# Changing a minibinder against glucosamine 6-phosphate N-acetyltransferase

The target is glucosamine 6-phosphate N-acetyltransferase from Caenorhabditis elegans: MSHIFDASVLAPHIPSNLPDNFKVRPLAKDDFSKGYVDLLSQLTSVGNLDQEAFEKRFEAMRTSVPNYHIVVIEDSNSQKVVASASLVVEMKFIHGAGSRGRVEDVVVDTEMRRQKLGAVLLKTLVSLGKSLGVYKISLECVPELLPFYSQFGFQDDCNFMTQRF

The starting binder has 81 residues: MDERLKKIMERLRKVKPRFKPNRKLTDEEVKELYLELLGDYAGGVDPEDEEKAKKYYEEFLDELEKVAEEYEKEEKEEENQ

Co-folded model of the target and the binder:
């Protein structure tokens, strides 16, 4: 199975006490057939992303720098991907040629709410980021989500500025 | 804290869930419940889709209110046994 990054890198960071039916793992190429694009569409528009386009982007991300640590949760009962979040690691010259992390694209399937999957993802990614040696992890969120992310050590620190085209 | 969230949190402080933990929740447990549920409505807002962000927050409030209702119903059922 082709994972977007090495599963052994992720394994130590997965929280204990997760119900046996939930498997936290890297995104896999065959997750297109497990509803990954449908899951992402619950977060925002994905457009017309067919299997060929998905696999092309997957391979580009898998072989690229920076590293795209896209993590999913699979429900073995349905054999579907039911939650996802990404940690993108960017290499820098600053901070002694350090790296920074960004959390992106957090989504939990609307049918799988009340299972604490959002917290599982964030605990996993923060732990992974620390082990990768990033000097900080950043994200952006609406104000209503500040209390959720604050649990994991994030602080409302600076403005995030956006220009749309 | 908005007024709707505050009212739902107040309801949660008054009830005894039947099964887990089968006692009134502490203030910290009520806070943990709301934050854990909110996390499953987590998602970066597509900056072009502020209406979806509002919709998801309302869905979170609806679900938190349903949890309060479930606990209130369980409490009544236990009293009848």
């Amino acid at each position: 199975m082709s994972h977007i990054f090495d599963a052994s890198v992720l394994a130590p960071h997965i929280p204990s006490n997760l119900p046996d039916n939930f498997k936290v793992r890297p995104l896999a190429k065959d997750d297109f057939s497990k509803g990954y694009v449908d899951l992402l569409s619950q977060l925002t528009s994905v457009g017309n992303l067919d299997q060929e386009a998905f696999e092309k982007r997957f391979e580009a991300m898998r072989t690229s720098v920076p590293n795209y640590h896209i993590v999913v949760i699979e429900d073995s009962n349905s054999q579907k991907v039911v939650a996802s979040a990404s940690l993108v690691v960017e290499m820098k010259f600053i901070h002694g040629a350090g790296s920074r992390g960004r959390v992106e694209d957090v989504v939990v399937d609307t049918e799988m709410r009340r299972q604490k999957l959002g917290a599982v993802l964030l605990k996993t990614l923060v732990s992974l980021g620390k082990s990768l040696g990033v000097y900080k992890i950043s994200l952006e969120c609406v104000p209503e989500l500040l209390p959720f992310y604050s649990q994991f050590g994030f602080q409302d620190d600076c403005n995030f500025m956006t220009q749309r085209f | 804290m908005d007024e709707r969230l505050k009212k739902i949190m107040e309801r949660l402080r008054k009830v005894k869930p039947r099964f887990k933990p089968n006692r009134k929740l502490t203030d910290e447990e009520v806070k943990e419940l709301y934050l854990e549920l909110l996390g499953d409505y987590a998602g970066g807002v597509d900056p072009e889709d502020e209406e979806k962000a509002k919709k998801y927050y309302e869905e979170f409030l609806d679900e938190l209110e349903k949890v309060a209702e479930e606990y209130e119903k369980e409490e009544k059922e236990e009293e009848n046994q």

The site combines a hydrophobic patch (target L145, P147 and F148), a basic stretch (target R113, R114 and K116) and a polar loop around target T44. The binder meets it with its second and third helices and the loop between them. All structures and outcomes here are computed, and none has experimental backing.

## Round 1: G43M and V67I

Binder G43, in helix 2, grazes target L43 and V106, while V67, in helix 3, just reaches target R114. If the binder is given G43M and V67I, it is predicted to bind slightly better than the starting design.

M43 now rests against target L43, I67 lies against R114, and binder G44 gains a backbone hydrogen bond to target V106. Fuller packing may help, but neither change can be credited alone. Both are carried forward.

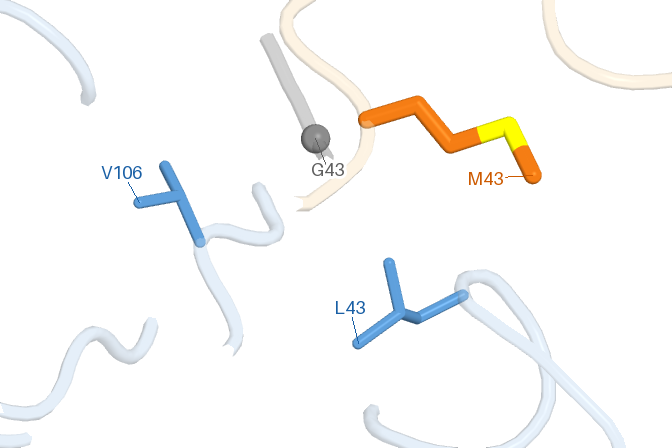
G43M beside target L43 and V106, with the old side chain gray, the new one orange and target residues blue. Each close-up shows one of several predicted models, with close polar atoms joined by dashes; some don't hold up in repeat predictions, and the text doesn't count them.

## Round 2: Y56F and E63D

In helix 3, binder Y56 hydrogen-bonds to the backbone of target Q42, and E63 forms a salt bridge with target R114. The binder bearing Y56F and E63D is expected to engage the target about as tightly as the best design so far.

Lacking a hydroxyl, F56 loses the hydrogen bond and leans on target T110, while the shorter D63 preserves the salt bridge. The exchanges appear to balance, and neither change is kept.

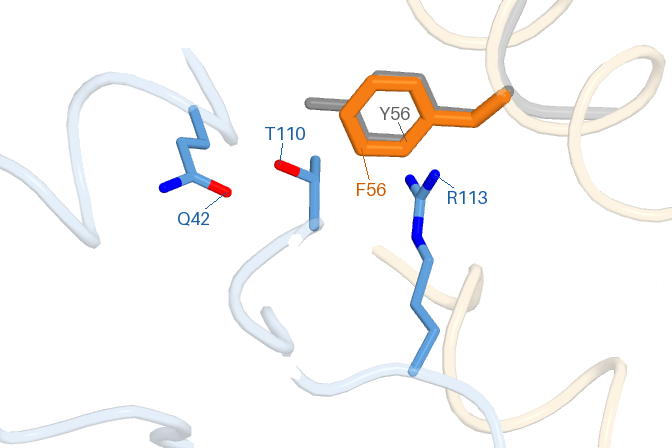
Y56F with target Q42, T110 and R113.

## Round 3: V45L and E48Q

In the binder's loop, V45 touches target E140 and E48 touches target R164. The binder is modified through V45L and E48Q, and its predicted affinity holds roughly steady.

The longer L45 reaches target C141 as well as E140, and Q48 hydrogen-bonds to target T44 and the backbone of S45. New hydrogen bonds may gain little when they replace bonds to water. Both changes are dropped.

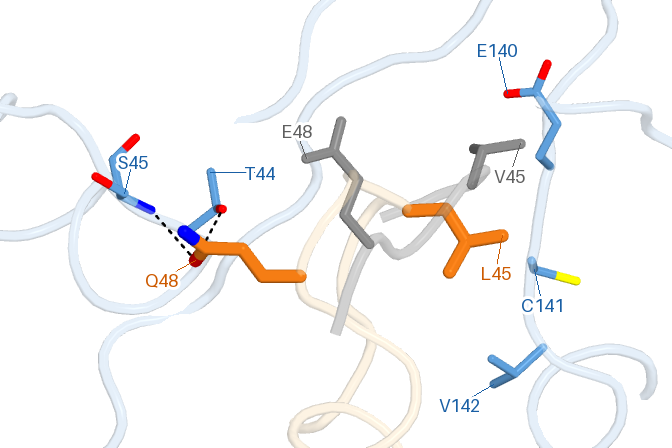
V45L and E48Q near target T44, S45, E140 and C141, with the old binder laid onto the new pose.

## Round 4: Y56F and K66E

Binder Y56 bonds to the backbone of target Q42, whereas K66, further along helix 3, has no lasting target contact. Given Y56F and K66E, the binder is predicted to bind much like the best design so far.

F56 only brushes target Q42, T110 and R113, and E66 finds no partner. The tyrosine hydroxyl again seems dispensable. Neither change is retained.

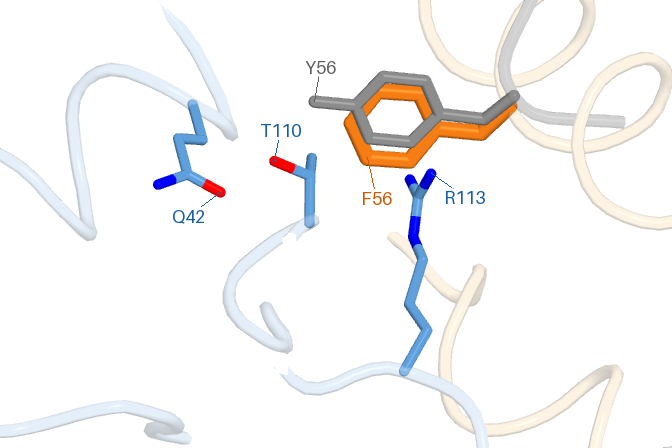
Y56F alongside target Q42, T110 and R113.

## Round 5: D2N and K66E

Neither D2, near the binder's N-terminus, nor K66 touches the target steadily. The binder bearing D2N and K66E is modelled as engaging the target about as tightly as the best design so far.

Both new residues stay off the interface, which probably explains the tolerance. Binder M43 shifts from target L43 to Q42, V107 and V108, suggesting that it has no single preferred seat. The changes are set aside.

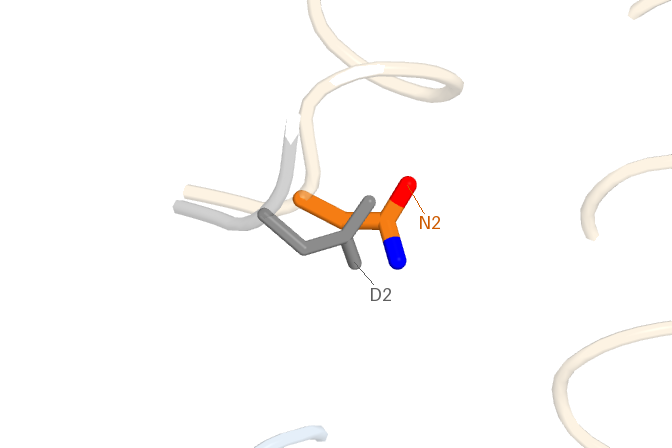
D2N, with no target residue close enough to be drawn.

## Round 6: M43G and Y56R

Binder M43 rests on target L43, and Y56 bonds to the backbone of target Q42. The binder is modified through M43G and Y56R, and its computed affinity rises slightly.

Both new residues make only glancing contacts, which do not explain the gain. Elsewhere, binder A42 meets target V106 and binder D46 forms a salt bridge with target R164, so a small resettling may contribute. Both changes are carried forward, leaving R56 and I67 as the differences from the start.

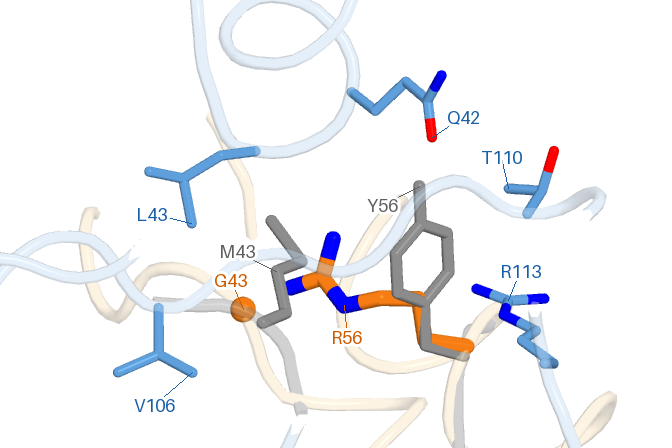
M43G and Y56R among target Q42, L43, V106 and R113.

## Round 7: G43M and K66E

The restored binder G43 skims target L43 and V106, and K66 still lacks a steady partner. If the binder is given G43M and K66E, it is expected to bind worse than the best design so far.

M43 now lodges among target V106, V108, G118, F148 and Y149, while binder D40 loses its packing against V108 and R113, and A42 leaves V106. Because K66E appeared harmless earlier, methionine is the likelier cause. It was acceptable alongside Y56, so its effect probably depends on its surroundings. Neither change is kept.

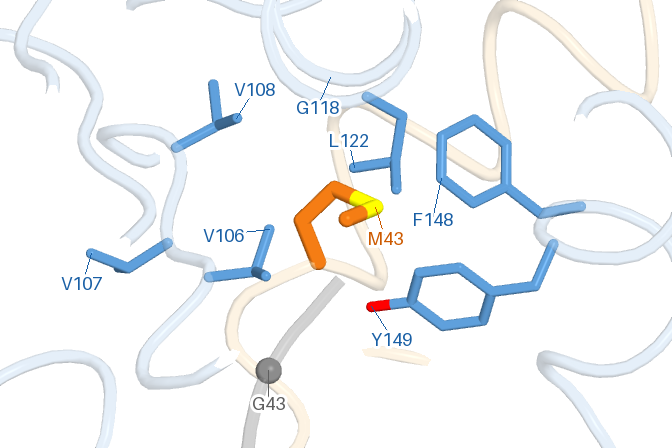
G43M among target V106, V108, G118, F148 and Y149, with the old binder laid onto the new pose.

## Round 8: D46W and Y57R

Binder D46, in the loop, pairs with target R164, and Y57, in helix 3, lies against target E144. The binder bearing D46W and Y57R is predicted to engage the target far less tightly than the best design so far.

It cannot be placed reliably, so its new contacts are unknown. Replacing a small acid with a bulky ring may disrupt the loop, or losing the tyrosine's packing may matter. Both changes are discarded.

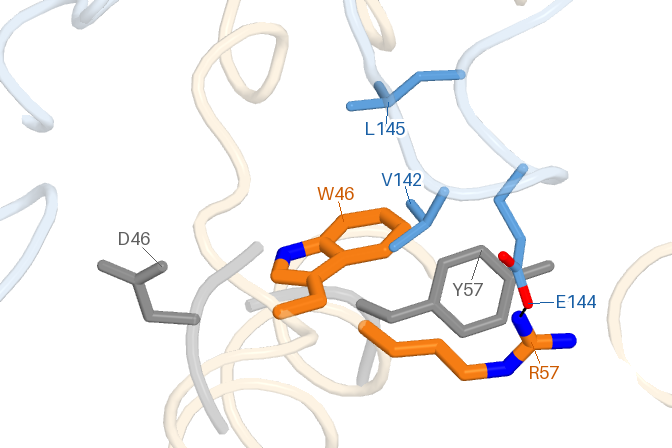
D46W and Y57R near target V142, E144 and L145, with the old binder laid onto the new pose.

## Round 9: L38I and A42I

In helix 2, binder L38 contacts target L145 and F148, and A42 contacts target V106. The binder is modified through L38I and A42I, and its predicted affinity falls sharply.

No dependable arrangement of the complex emerges. Isoleucine branches close to the backbone and is much larger than alanine, so this face of the helix may need a particular shape as well as hydrophobicity. Neither change is kept.

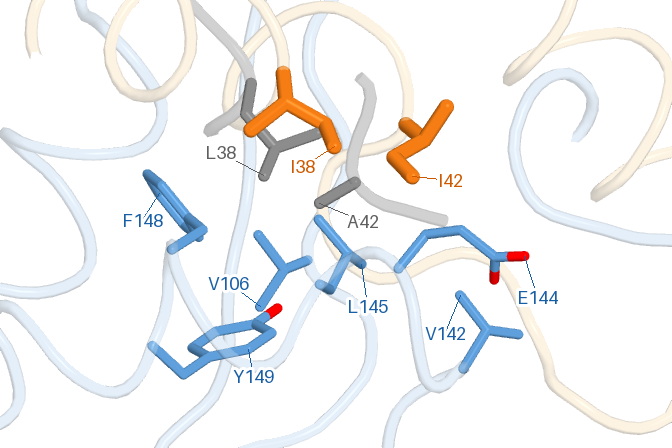
L38I and A42I with target V106, L145, F148 and Y149.

## Round 10: D40I and E70W

Binder D40, in helix 2, touches target V108, R113 and K116 and hydrogen-bonds to the backbone from R114 through G118. Binder E70, in helix 3, forms a salt bridge with R114. Given D40I and E70W, the binder is expected to bind far worse than the best design so far.

Its position on the target is uncertain. The changes may remove polar contacts without supplying packing that compensates, though their effects cannot be separated. Both are dropped.

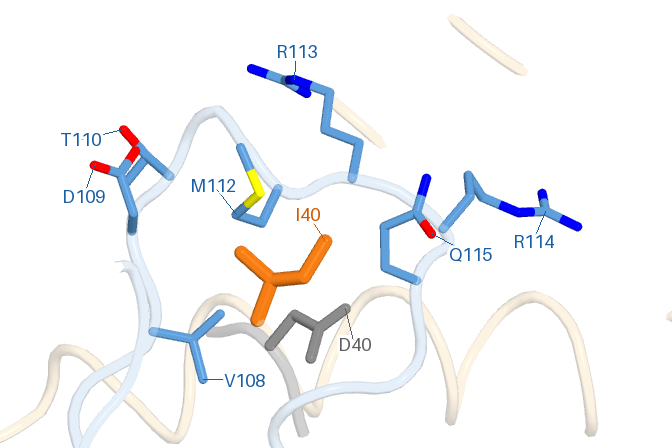
D40I beside target V108, T110, M112, R113 and R114.

## Round 11: P21G and I67V

Binder P21 sits in a loop without steady target contact, and I67 lies against target R114. The binder bearing P21G and I67V is predicted to engage the target about as tightly as the best design so far.

G21 stays off the interface, and the smaller V67 only grazes R114. The extra packing from isoleucine therefore seems to matter little here. The design retains P21 and I67.

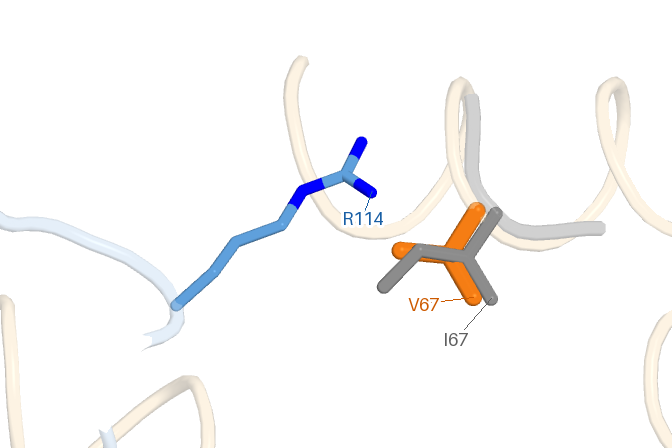
I67V beside target R114.

## Round 12: D40F and E70N

Binder D40 holds the target backbone from R114 through G118, and E70 pairs with R114. The binder is modified through D40F and E70N, and its predicted affinity rises.

F40 gives up those hydrogen bonds and settles against target T110, M112 and R113, while N70 has no steady partner. Binder E36 moves its salt bridge from target K116 to R114, and L38 gains contact with target P147. A flat aromatic ring can lie along methionine and arginine side chains, perhaps as branched isoleucine could not. However, position 70 also differs from round 10, so the ring's contribution is not isolated. Both changes are carried forward.

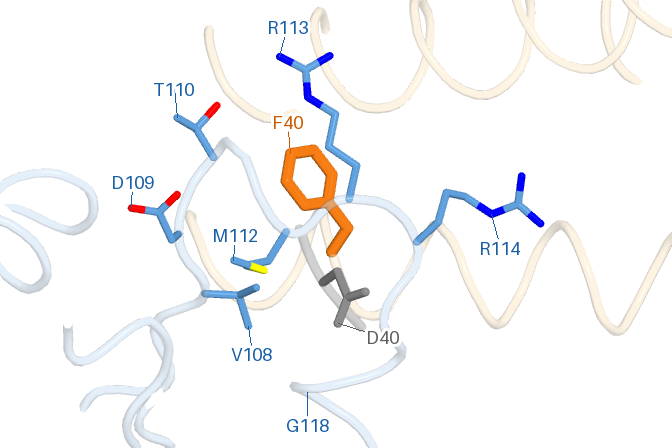
D40F beside target T110, M112, R113 and R114.

## Round 13: L33W and D49H

Binder L33, in helix 2, just reaches target R114, and D49, in the loop, hydrogen-bonds to target T44. If the binder is given L33W and D49H, it is predicted to bind far worse than the best design so far.

The complex is too uncertain for new contacts to be read. Histidine may fail to replace the bond to T44, or tryptophan may crowd its neighbours. Neither change is kept.

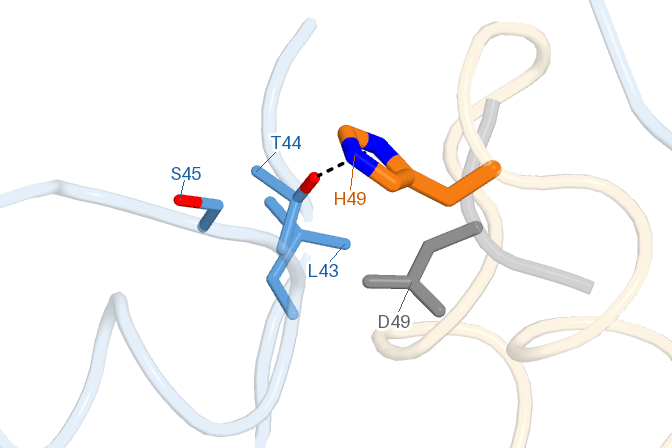
D49H near target L43, T44 and S45.

## Round 14: L38W and G39R

In helix 2, binder L38 rests on target P147 and F148, and G39 lightly contacts target V108, G118 and F148. The binder bearing L38W and G39R is expected to engage the target far less tightly than the best design so far.

No trustworthy placement results. Both changes add considerable bulk where the helix approaches the target, so crowding is a plausible cause. Both are discarded.

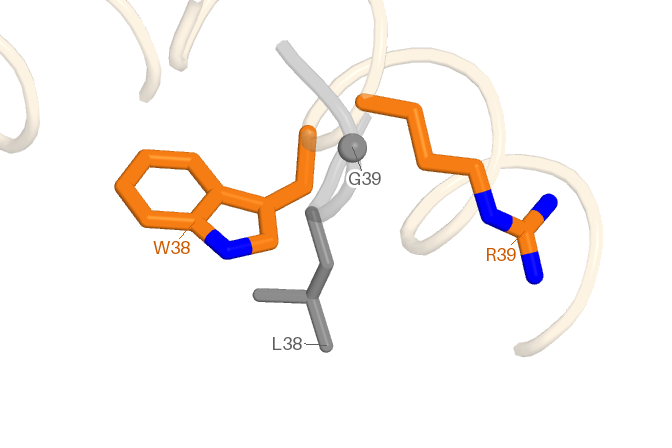
L38W and G39R, with the old binder laid onto the new pose and no target residue close enough to be drawn.

## The resulting design: D40F, Y56R, V67I and E70N

The best design overall comes from round 12: MDERLKKIMERLRKVKPRFKPNRKLTDEEVKELYLELLGFYAGGVDPEDEEKAKKRYEEFLDELEKIAENYEKEEKEEENQ

It is predicted to bind far better than the starting design, although its modelled interface is only moderately confident.

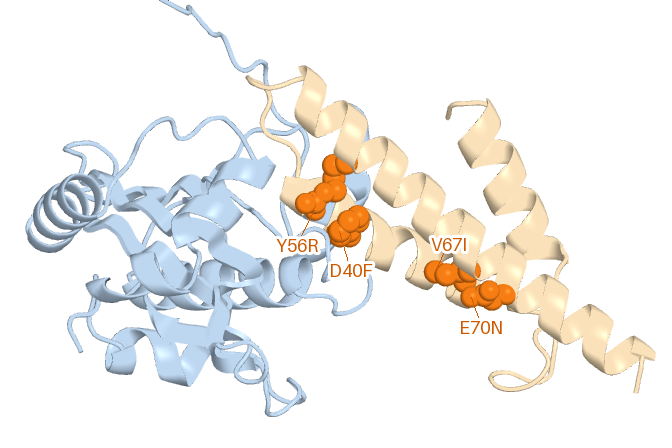
The final complex, with the target pale blue, the binder pale orange and side chains that differ from the start as orange spheres.

## What this target wants from a binder

The predictions favor a closely fitted helix 2. Binder L35, L38, Y41 and A42 cover the hydrophobic patch around target L145, P147 and F148, and an aromatic F40, tested only together with N70, meets target T110, M112 and R113. Glycine appears to suit binder positions 39 and 43, the latter forming a backbone hydrogen bond to target V108.

Around this core, the favored side chains are mostly charged. Binder E36, E63 and E48 pair with target R114, R113 and R164, respectively. Binder D49 hydrogen-bonds to target T44, and R56 to the backbone of V108. Binder positions 2, 21 and 66, away from the interface, seem tolerant.

The predictions argue against added bulk or branching around binder positions 38, 39 and 42, and against replacing the loop aspartates 46 and 49 with rings. They also disfavor M43 alongside R56, and I40 together with W70. Each warning comes from paired changes, so it applies most firmly to the combinations tried.